# Mutating a helical minibinder against a bacterial GNAT family N-acetyltransferase

The target, a bacterial GNAT family N-acetyltransferase: MICEIRPTPPDDPVAEDLIAELSAALDDPRQPVASRHGYSVARLVAERVAFFVAWCDGAPAGCAGLARAADYGEVKRMYVRPAFRRRGVAQALLGELAAQARAAALPRLRLETGIWQPEAIALYERAGFSRIGPFGPYREDPFSVYFERPL

The starting minibinder, 85 residues long: GRDRRDRRDRDRRRLLDEIRSILYNLLYLVWQAFMDLLERAEESGSISSETARYVRTNFKAMMLALFEQFDRLFESLLRNANRDQ

Predicted structure:
């Protein structure tokens, strides 16, 4: 499977579809609404989040964004369509985000994910992320886990 | 028929998911109130940072264990409701 990571505006129709699919997949009754931290398309645009779509064998397979903070890049809206999972797509997206963060002289990647997302948690652990406490605007939250990877 | 049974099962799952969502949102409000109280007590010097950390860690562990028990209960209720029909 051949994958190409393309910079893509979050309001591009392909990106919007992937973001909507992610939001639906994260709609778990065990995750409180106030503990859901996903950015809307409008917020991704307004905050100028660098956004990427993975194209694999000519089809859109997944997406991710990089929000820049003063001393870290935050991974936002990481998603891979079910048909493309366990084929290295998430790793390719993370590689692109790491390259973007390094080019911006950011020393680390950080992210938040929900406790009810074991596949995402396992993915980040395999990708070299370690668990940390809440960061930036995040607060202590029993429904969230926080991760960091040095670059 | 099968379609009618499938619709009833989807409706029951939806109801149980709604109840579960209400309970988890309520527990989260309790969590927020408790953490805010601890933060204010620590900032005021009423408790030490060591005490606050101890309480926060144990309360988090207790809340997670409680969430897991609720989740098991709701899955059991869905499973048993299917058998009683």
């Amino acid at each position: 499977m051949i994958c190409e990571i393309r910079p893509t505006p979050p309001d591009d129709p392909v990106a919007e579809d992937l973001i909507a699919e992610l939001s639906a997949a994260l709609d778990d009754p065990r995750q409180p609404v106030a503990s859901r931290h996903g950015y809307s398309v409008a917020r991704l645009v307004a905050e100028r989040v660098a956004f990427f779509v993975a194209w694999c064998d000519g089809a859109p397979a997944g997406c991710a964004g990089l929000a820049r903070a003063a001393d870290y890049g935050e991974v936002k809206r990481m998603y891979v369509r079910p048909a493309f999972r366990r084929r290295g797509v998430a790793q390719a997206l993370l590689g692109e985000l790491a390259a973007q963060a390094r080019a911006a002289a950011l020393p680390r990647l950080r992210l938040e994910t929900g406790i009810w997302q074991p596949e995402a948690i396992a993915l980040y652990e395999r990708a070299g992320f370690s668990r940390i406490g809440p960061f930036g605007p995040y607060r202590e939250d029993p429904f969230s886990v926080y991760f960091e990877r040095p670059l | 028929g099968r379609d009618r049974r499938d619709r009833r099962d989807r409706d029951r799952r939806r109801l149980l998911d709604e109840i579960r969502s209400i309970l988890y949102n309520l527990l989260y409000l309790v969590w927020q109130a408790f953490m805010d109280l601890l933060e204010r007590a620590e900032e005021s010097g009423s408790i030490s940072s060591e005490t606050a950390r101890y309480v926060r860690t144990n309360f988090k562990a207790m809340m997670l264990a409680l969430f897991e028990q609720f989740d098991r209960l709701f899955e059991s209720l869905l499973r048993n409701a299917n058998r009683d029909q």

All structures and outcomes here are computed, and none reflects a measured affinity.

The site is made of target loops. One stretch runs from Pro29 to Ser35, another supplies Trp116, and a third places charged Arg139, Glu140 and Asp141 beside nonpolar Pro142 and Phe143. The binder meets them with two helices: the first carries Tyr24, Asn25, Tyr28 and Trp31, the second Lys60, Leu64, Phe67 and Asp71.

Each step starts from the best design so far and is judged against it. Mutated residues always belong to the binder, and their contact partners to the target.

## Step 1: Tyr24→Phe/Tyr28→His

Tyr24 rests against target Arg30, Trp116 and Phe143, while Tyr28 covers Pro32, Ala34, Ser35, Asp141 and Phe143. Predicted affinity rises, and both mutations are kept.

Phe24 retains the same partners, His28 hydrogen-bonds to Ser35 and Asp141, and binder Phe67 and Asp71 now reach Trp116. Histidine may suit this polar spot better, though neither mutation is tested alone.

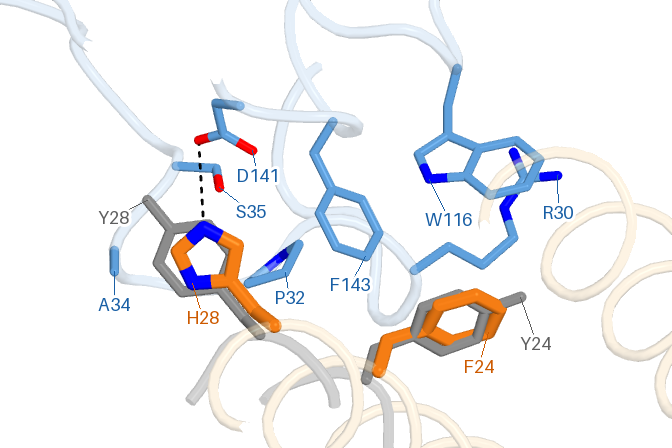
Tyr24→Phe and Tyr28→His near target Arg30, Ser35, Asp141 and Phe143, with old side chains gray, new ones orange and target residues blue. These views use one predicted model apiece and draw its polar contacts as dashes; the text goes by what most predictions agree on, which may be fewer bonds.

## Step 2: Lys60→Phe/Phe67→Ala/Asp71→Ser

Lys60 and Asp71 form salt bridges with target Glu140 and Arg30, respectively, and Phe67 lies against Ile115, Trp116, Pro142 and Phe143. The variant is expected to be a much weaker binder and is dropped.

It cannot be placed reliably on the target. Alanine may leave the nonpolar patch uncovered, but the three effects cannot be separated.

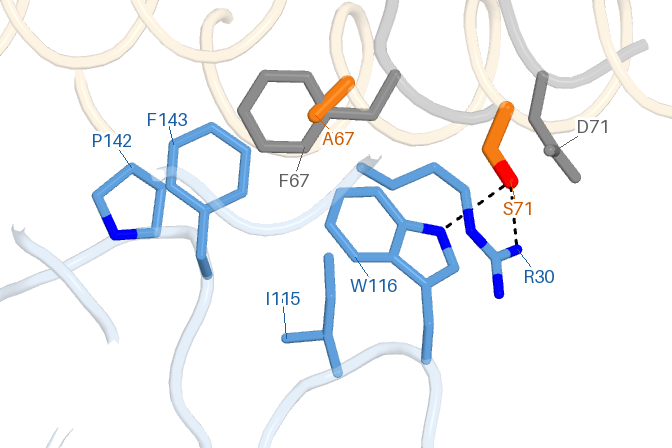
Phe67→Ala and Asp71→Ser with target Arg30, Trp116, Pro142 and Phe143.

## Step 3: Asn25→Tyr/Asp36→Ser

Asn25 touches target Pro32 and hydrogen-bonds to the Val33 backbone, whereas Asp36 only grazes Arg139. Predicted affinity falls sharply, so neither mutation stays.

No dependable complex emerges. Tyrosine plausibly cannot reproduce the short amide's backbone bond.

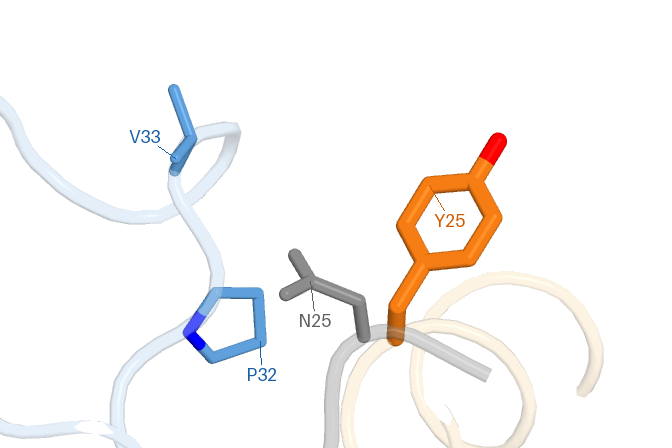
Asn25→Tyr beside target Pro32 and Val33.

## Step 4: Phe67→Tyr/Asp71→Gln

Phe67 spans the target's nonpolar patch, and Asp71 pairs with Arg30. A weaker binder is expected, and the pair is set aside.

Tyr67 keeps only Phe143, Gln71 touches Arg30 without a salt bridge, and binder Phe24 loses Trp116. A hydroxyl in greasy surroundings, the missing charge, or both could be responsible.

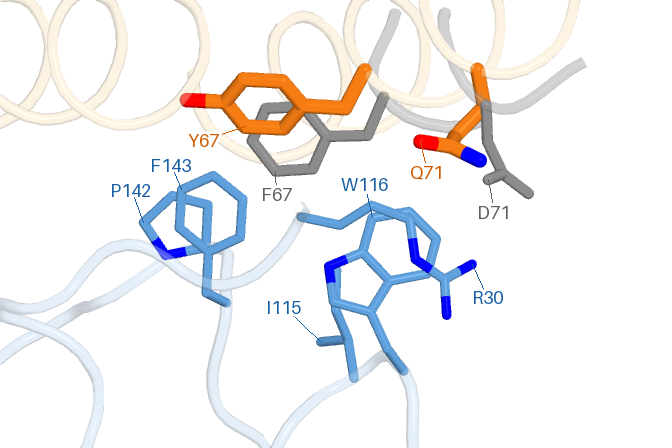
Phe67→Tyr and Asp71→Gln among target Arg30, Trp116 and Phe143.

## Step 5: Asp17→Ser/Asp36→Glu

Asp17 leans on target Pro29, and Asp36 lies just within reach of Arg139. Predicted affinity falls, so both aspartates remain.

Ser17 hardly meets Pro29, Glu36 has no lasting partner, and binder Phe67 loses Ile115. These small losses may add up.

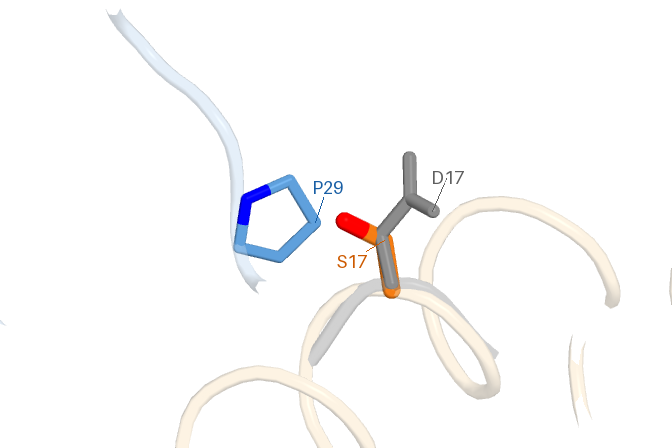
Asp17→Ser next to target Pro29.

## Step 6: Phe24→His/Lys60→His

Phe24 sits among target Arg30, Trp116 and Phe143, while Lys60 contacts Glu140 and Pro142. This design is expected to bind far more weakly and is discarded.

Its position on the target is uncertain. A polar imidazole may be a poor substitute for phenylalanine beside the target's aromatic rings.

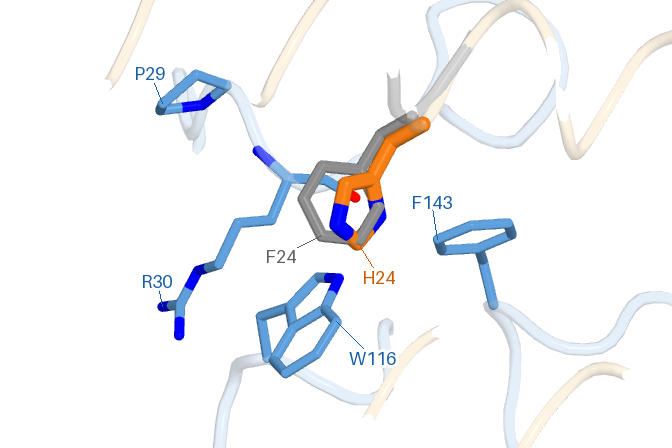
Phe24→His with target Pro29, Arg30, Trp116 and Phe143.

## Step 7: Ser21→Met/Asp71→Leu

Ser21 lies against target Pro29, and Asp71 contacts Arg30 and Trp116. A large fall in predicted affinity rules the variant out.

There is no trustworthy arrangement to inspect. Methionine may crowd the loop, and leucine offers Arg30 no polar partner.

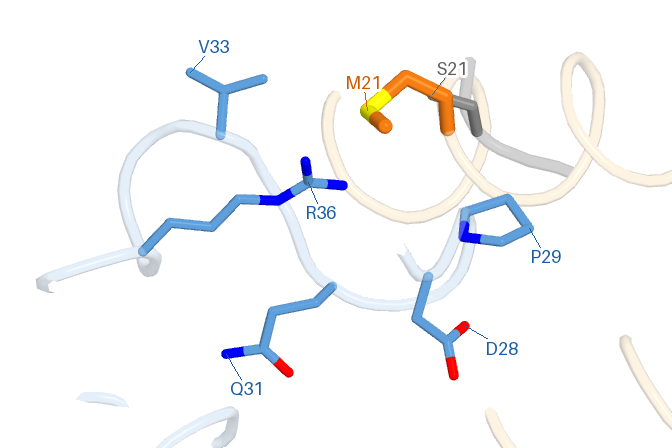
Ser21→Met, overlaid on the earlier design's pose, near target Pro29, Gln31, Val33 and Arg36.

## Step 8: Lys60→Pro/Leu64→His/Phe67→Trp

All three original residues touch target Pro142 from the second helix. Predicted affinity drops steeply, and nothing is carried forward.

The binder finds no well-defined placement. Proline could disrupt the helix, histidine adds polarity to a nonpolar contact, and tryptophan may be too bulky.

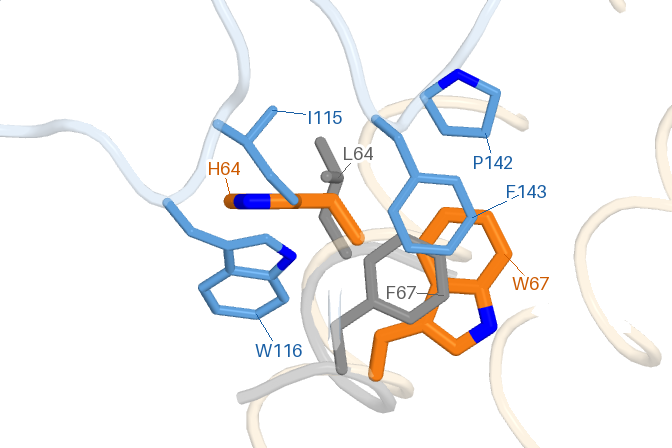
Leu64→His and Phe67→Trp facing target Ile115, Trp116, Pro142 and Phe143.

## Step 9: Phe24→Glu/Asp36→Asn

Phe24 contacts target Arg30, Trp116 and Phe143, and Asp36 brushes Arg139. The result is expected to be a far weaker binder and is not kept.

The new contacts cannot be read reliably. Although glutamate could in principle pair with Arg30, burying a charge beside two aromatic rings is probably costly.

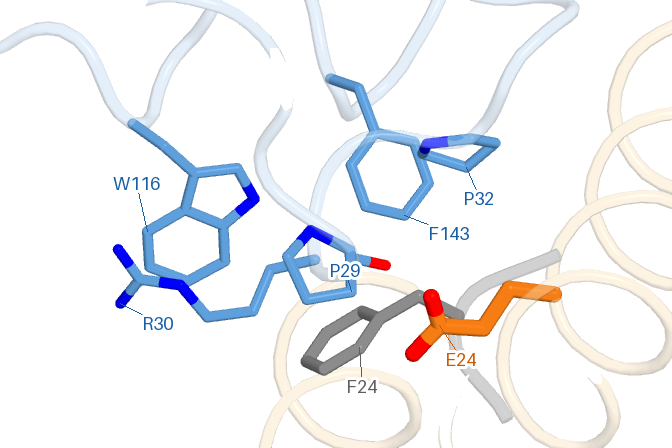
Phe24→Glu amid target Arg30, Pro32, Trp116 and Phe143.

## Step 10: Ser21→Tyr/Asp36→Phe/Glu39→Tyr

Ser21 touches target Pro29, while Glu39 forms a salt bridge with Arg139, which Asp36 skims. Predicted affinity falls a long way, leaving the best design so far unchanged.

No convincing binding mode appears. Crowding at position 21 and the removal of two acids near Arg139 are both possible causes.

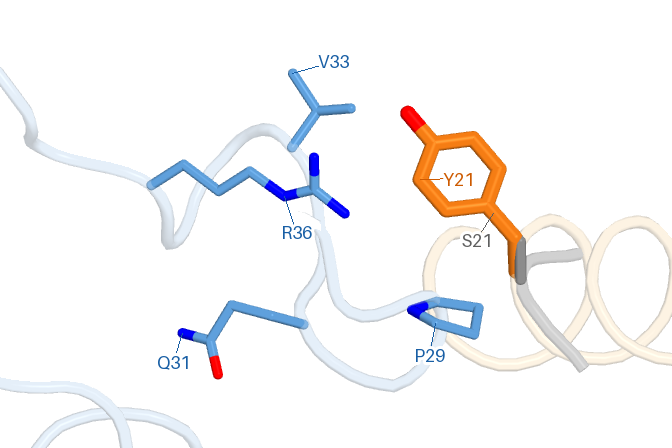
Ser21→Tyr near target Pro29, Gln31, Val33 and Arg36.

## Step 11: Arg20→Phe/Trp31→Tyr/Phe67→Ile

Arg20 touches target Pro29 and Arg30, bringing like charges together. Trp31 contacts Pro142 and hydrogen-bonds to the Glu140 backbone, and Phe67 covers the nonpolar patch. The variant is expected to be a stronger binder and becomes the best design so far.

Phe20 only grazes Pro29, Tyr31 keeps its neighbors but lacks the backbone bond, and Ile67 holds Trp116, Pro142 and Phe143. Binder Gln32 gains hydrogen bonds to Arg139 and Glu140, and binder Met63 reaches Pro142. Relief of charge repulsion may contribute, though no mutation is isolated.

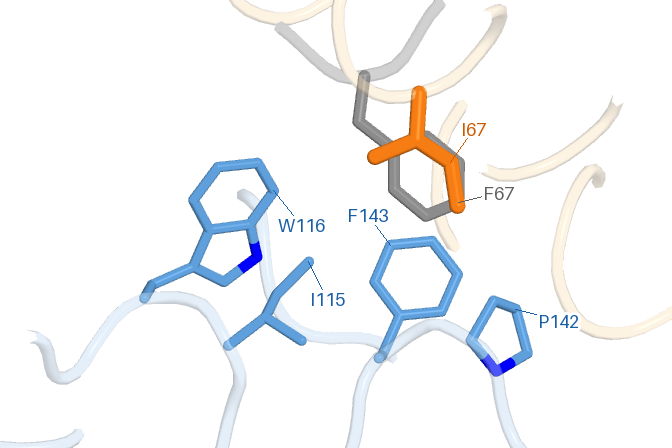
Phe67→Ile against target Ile115, Trp116, Pro142 and Phe143.

## Step 12: Gln32→Arg/Lys60→Phe

Gln32 hydrogen-bonds to target Arg139 and the Glu140 backbone, while Lys60 forms a salt bridge with Glu140. Predicted affinity rises greatly, and both mutations are adopted.

Arg32 keeps the backbone bond and lies along Arg139 despite their like charges. Phe60 spreads over Glu140, Asp141 and Pro142, and binder Tyr31 gains a bond to the Glu140 backbone. Broader packing may outweigh the lost salt bridge, while binder Asp36 and Glu39 could offset the repulsion.

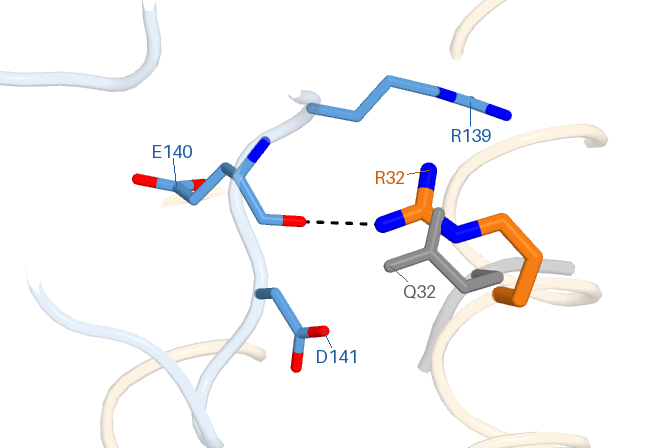
Gln32→Arg alongside target Arg139, Glu140 and Asp141.

## Step 13: Ala41→Leu/Glu42→Asp

Neither of these first-helix residues has a persistent target contact. Predicted affinity is essentially unchanged, and the mutations are left behind.

The replacements also find no partner, which probably explains the lack of effect.

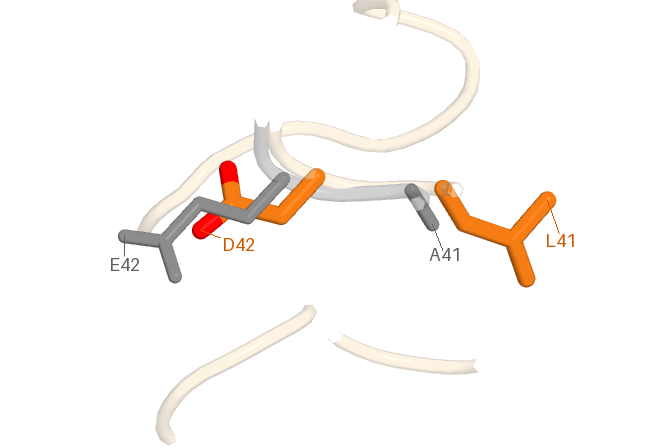
Ala41→Leu and Glu42→Asp, with no target residue near enough to draw.

## Step 14: Phe24→Leu/Tyr31→Arg

Phe24 adjoins target Arg30, Trp116 and Phe143, while Tyr31 rests on Pro142 and bonds to the Glu140 backbone. A much weaker binder is expected, so both rings stay.

The modelled complex is too uncertain to interpret. Leucine may fill its space less well, and flexible arginine may not reproduce tyrosine's packing and bond geometry.

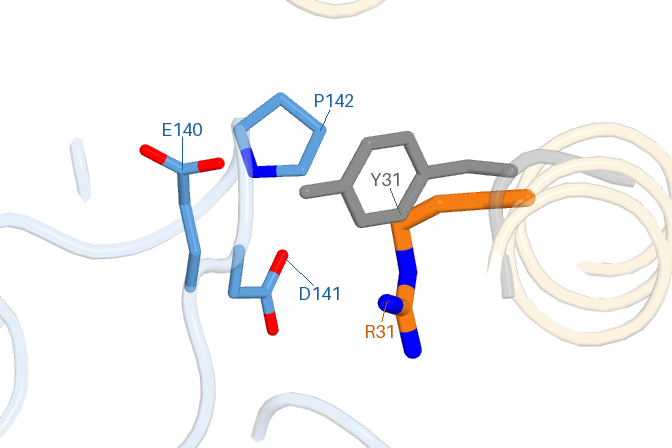
Tyr31→Arg, superimposed on the earlier design's pose, with target Glu140, Asp141 and Pro142.

## Step 15: Phe24→Ile/Arg56→Gln/Phe74→Asn

Phe24 contacts target Arg30, Trp116 and Phe143, Arg56 brushes Glu140, and Phe74 covers Pro29 and Arg30. Predicted affinity falls, and the variant is dropped.

Ile24 trades Trp116 for Pro32, Gln56 has no stable partner, and Asn74 scarcely reaches Arg30. Binder Tyr31 also loses its packing against Glu140. Thinner nonpolar coverage is a likely cause.

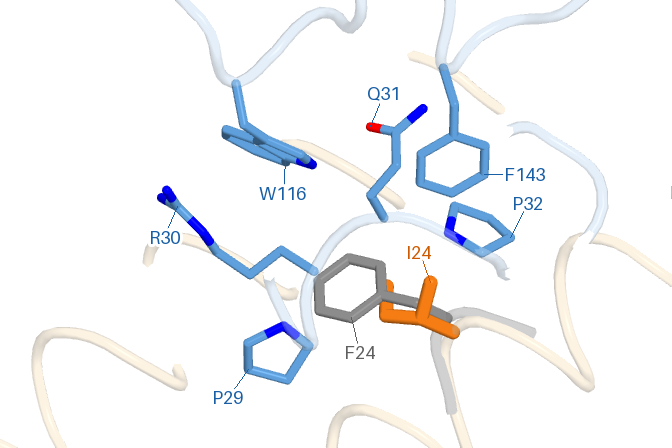
Phe24→Ile among target Arg30, Pro32, Trp116 and Phe143.

## Step 16: Met63→Thr/Asp71→Ser/Gln85→Pro

Met63 touches target Pro142, Asp71 pairs with Arg30 and meets Trp116, and terminal Gln85 has no regular partner. Predicted affinity holds about level, and the mutations are not adopted.

Thr63 still touches Pro142, and Ser71 hydrogen-bonds to Arg30 while keeping Trp116, although binder Tyr31 loses its packing against Glu140. A hydrogen bond seems able to stand in for this salt bridge.

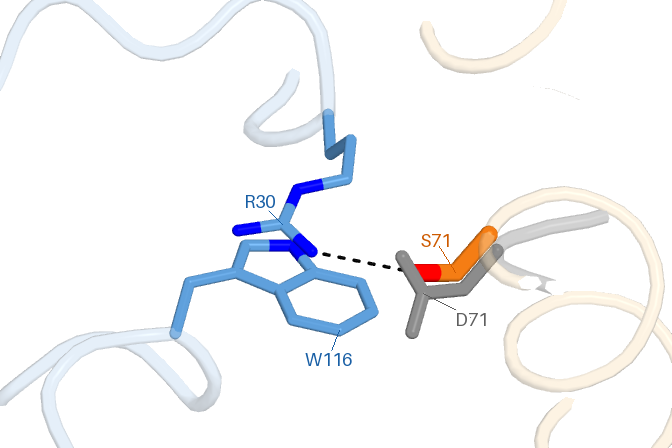
Asp71→Ser beside target Arg30 and Trp116.

## Step 17: Tyr31→Phe/Ile67→Tyr

Tyr31 bonds to the target's Glu140 backbone, and Ile67 sits on Trp116, Pro142 and Phe143. Predicted affinity falls heavily, so neither mutation is retained.

Phe31 lies against Glu140, Asp141 and Pro142 but has no hydroxyl for the bond, and Tyr67 loses Trp116, as it does in step 4. Either loss could matter.

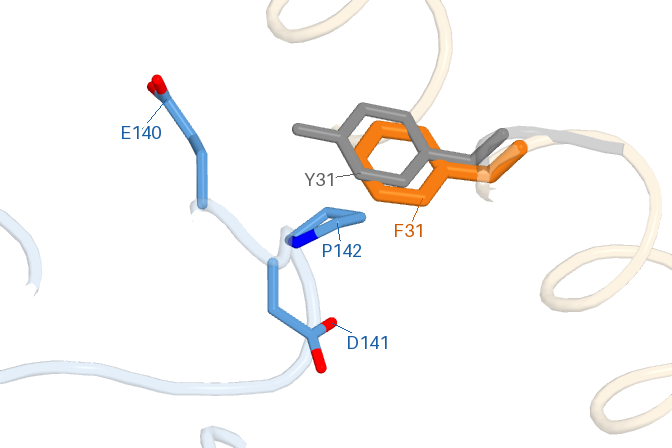
Tyr31→Phe near target Glu140, Asp141 and Pro142.

## The resulting design

The best design overall comes from step 12 and is expected to be a far stronger binder than the start. It carries Arg20→Phe/Tyr24→Phe/Tyr28→His/Trp31→Tyr/Gln32→Arg/Lys60→Phe/Phe67→Ile, and its interface is predicted with confidence.

Its sequence: GRDRRDRRDRDRRRLLDEIFSILFNLLHLVYRAFMDLLERAEESGSISSETARYVRTNFFAMMLALIEQFDRLFESLLRNANRDQ

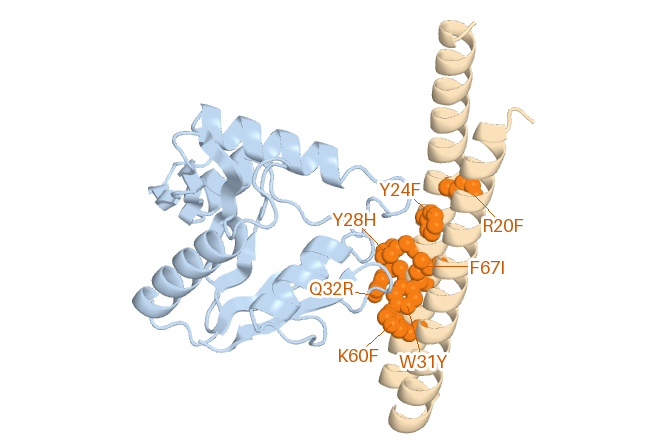
The whole final complex, with the target pale blue, the binder pale orange and side chains that differ from the start as orange spheres.

## What this target wants from a binder

Because the mutations come in groups, preferences at single positions are inferences. The predictions favor nonpolar coverage of target Trp116, Pro142 and Phe143, supplied by binder Phe24, Phe60, Leu64 and Ile67, with Phe74 over target Pro29 and Arg30.

They also favor well-placed hydrogen bonds to the loops: binder Asn25 to the Val33 backbone, His28 to Ser35 and Asp141, and Tyr31 and Arg32 to the Glu140 backbone. The acids at binder positions 36 and 39 complement target Arg139, while either aspartate or serine at 71 appears to serve target Arg30.

The predictions disfavor designs that lose the nonpolar ring at binder position 24, add bulk at 21 or 25, put phenylalanine or arginine at 31, or put alanine, tyrosine or tryptophan at 67. Proline within the second helix and positive charge at 20 also look worth avoiding. A mutation should not be dismissed on one combination, however: Lys60→Phe appears in both a large predicted loss and a large predicted gain.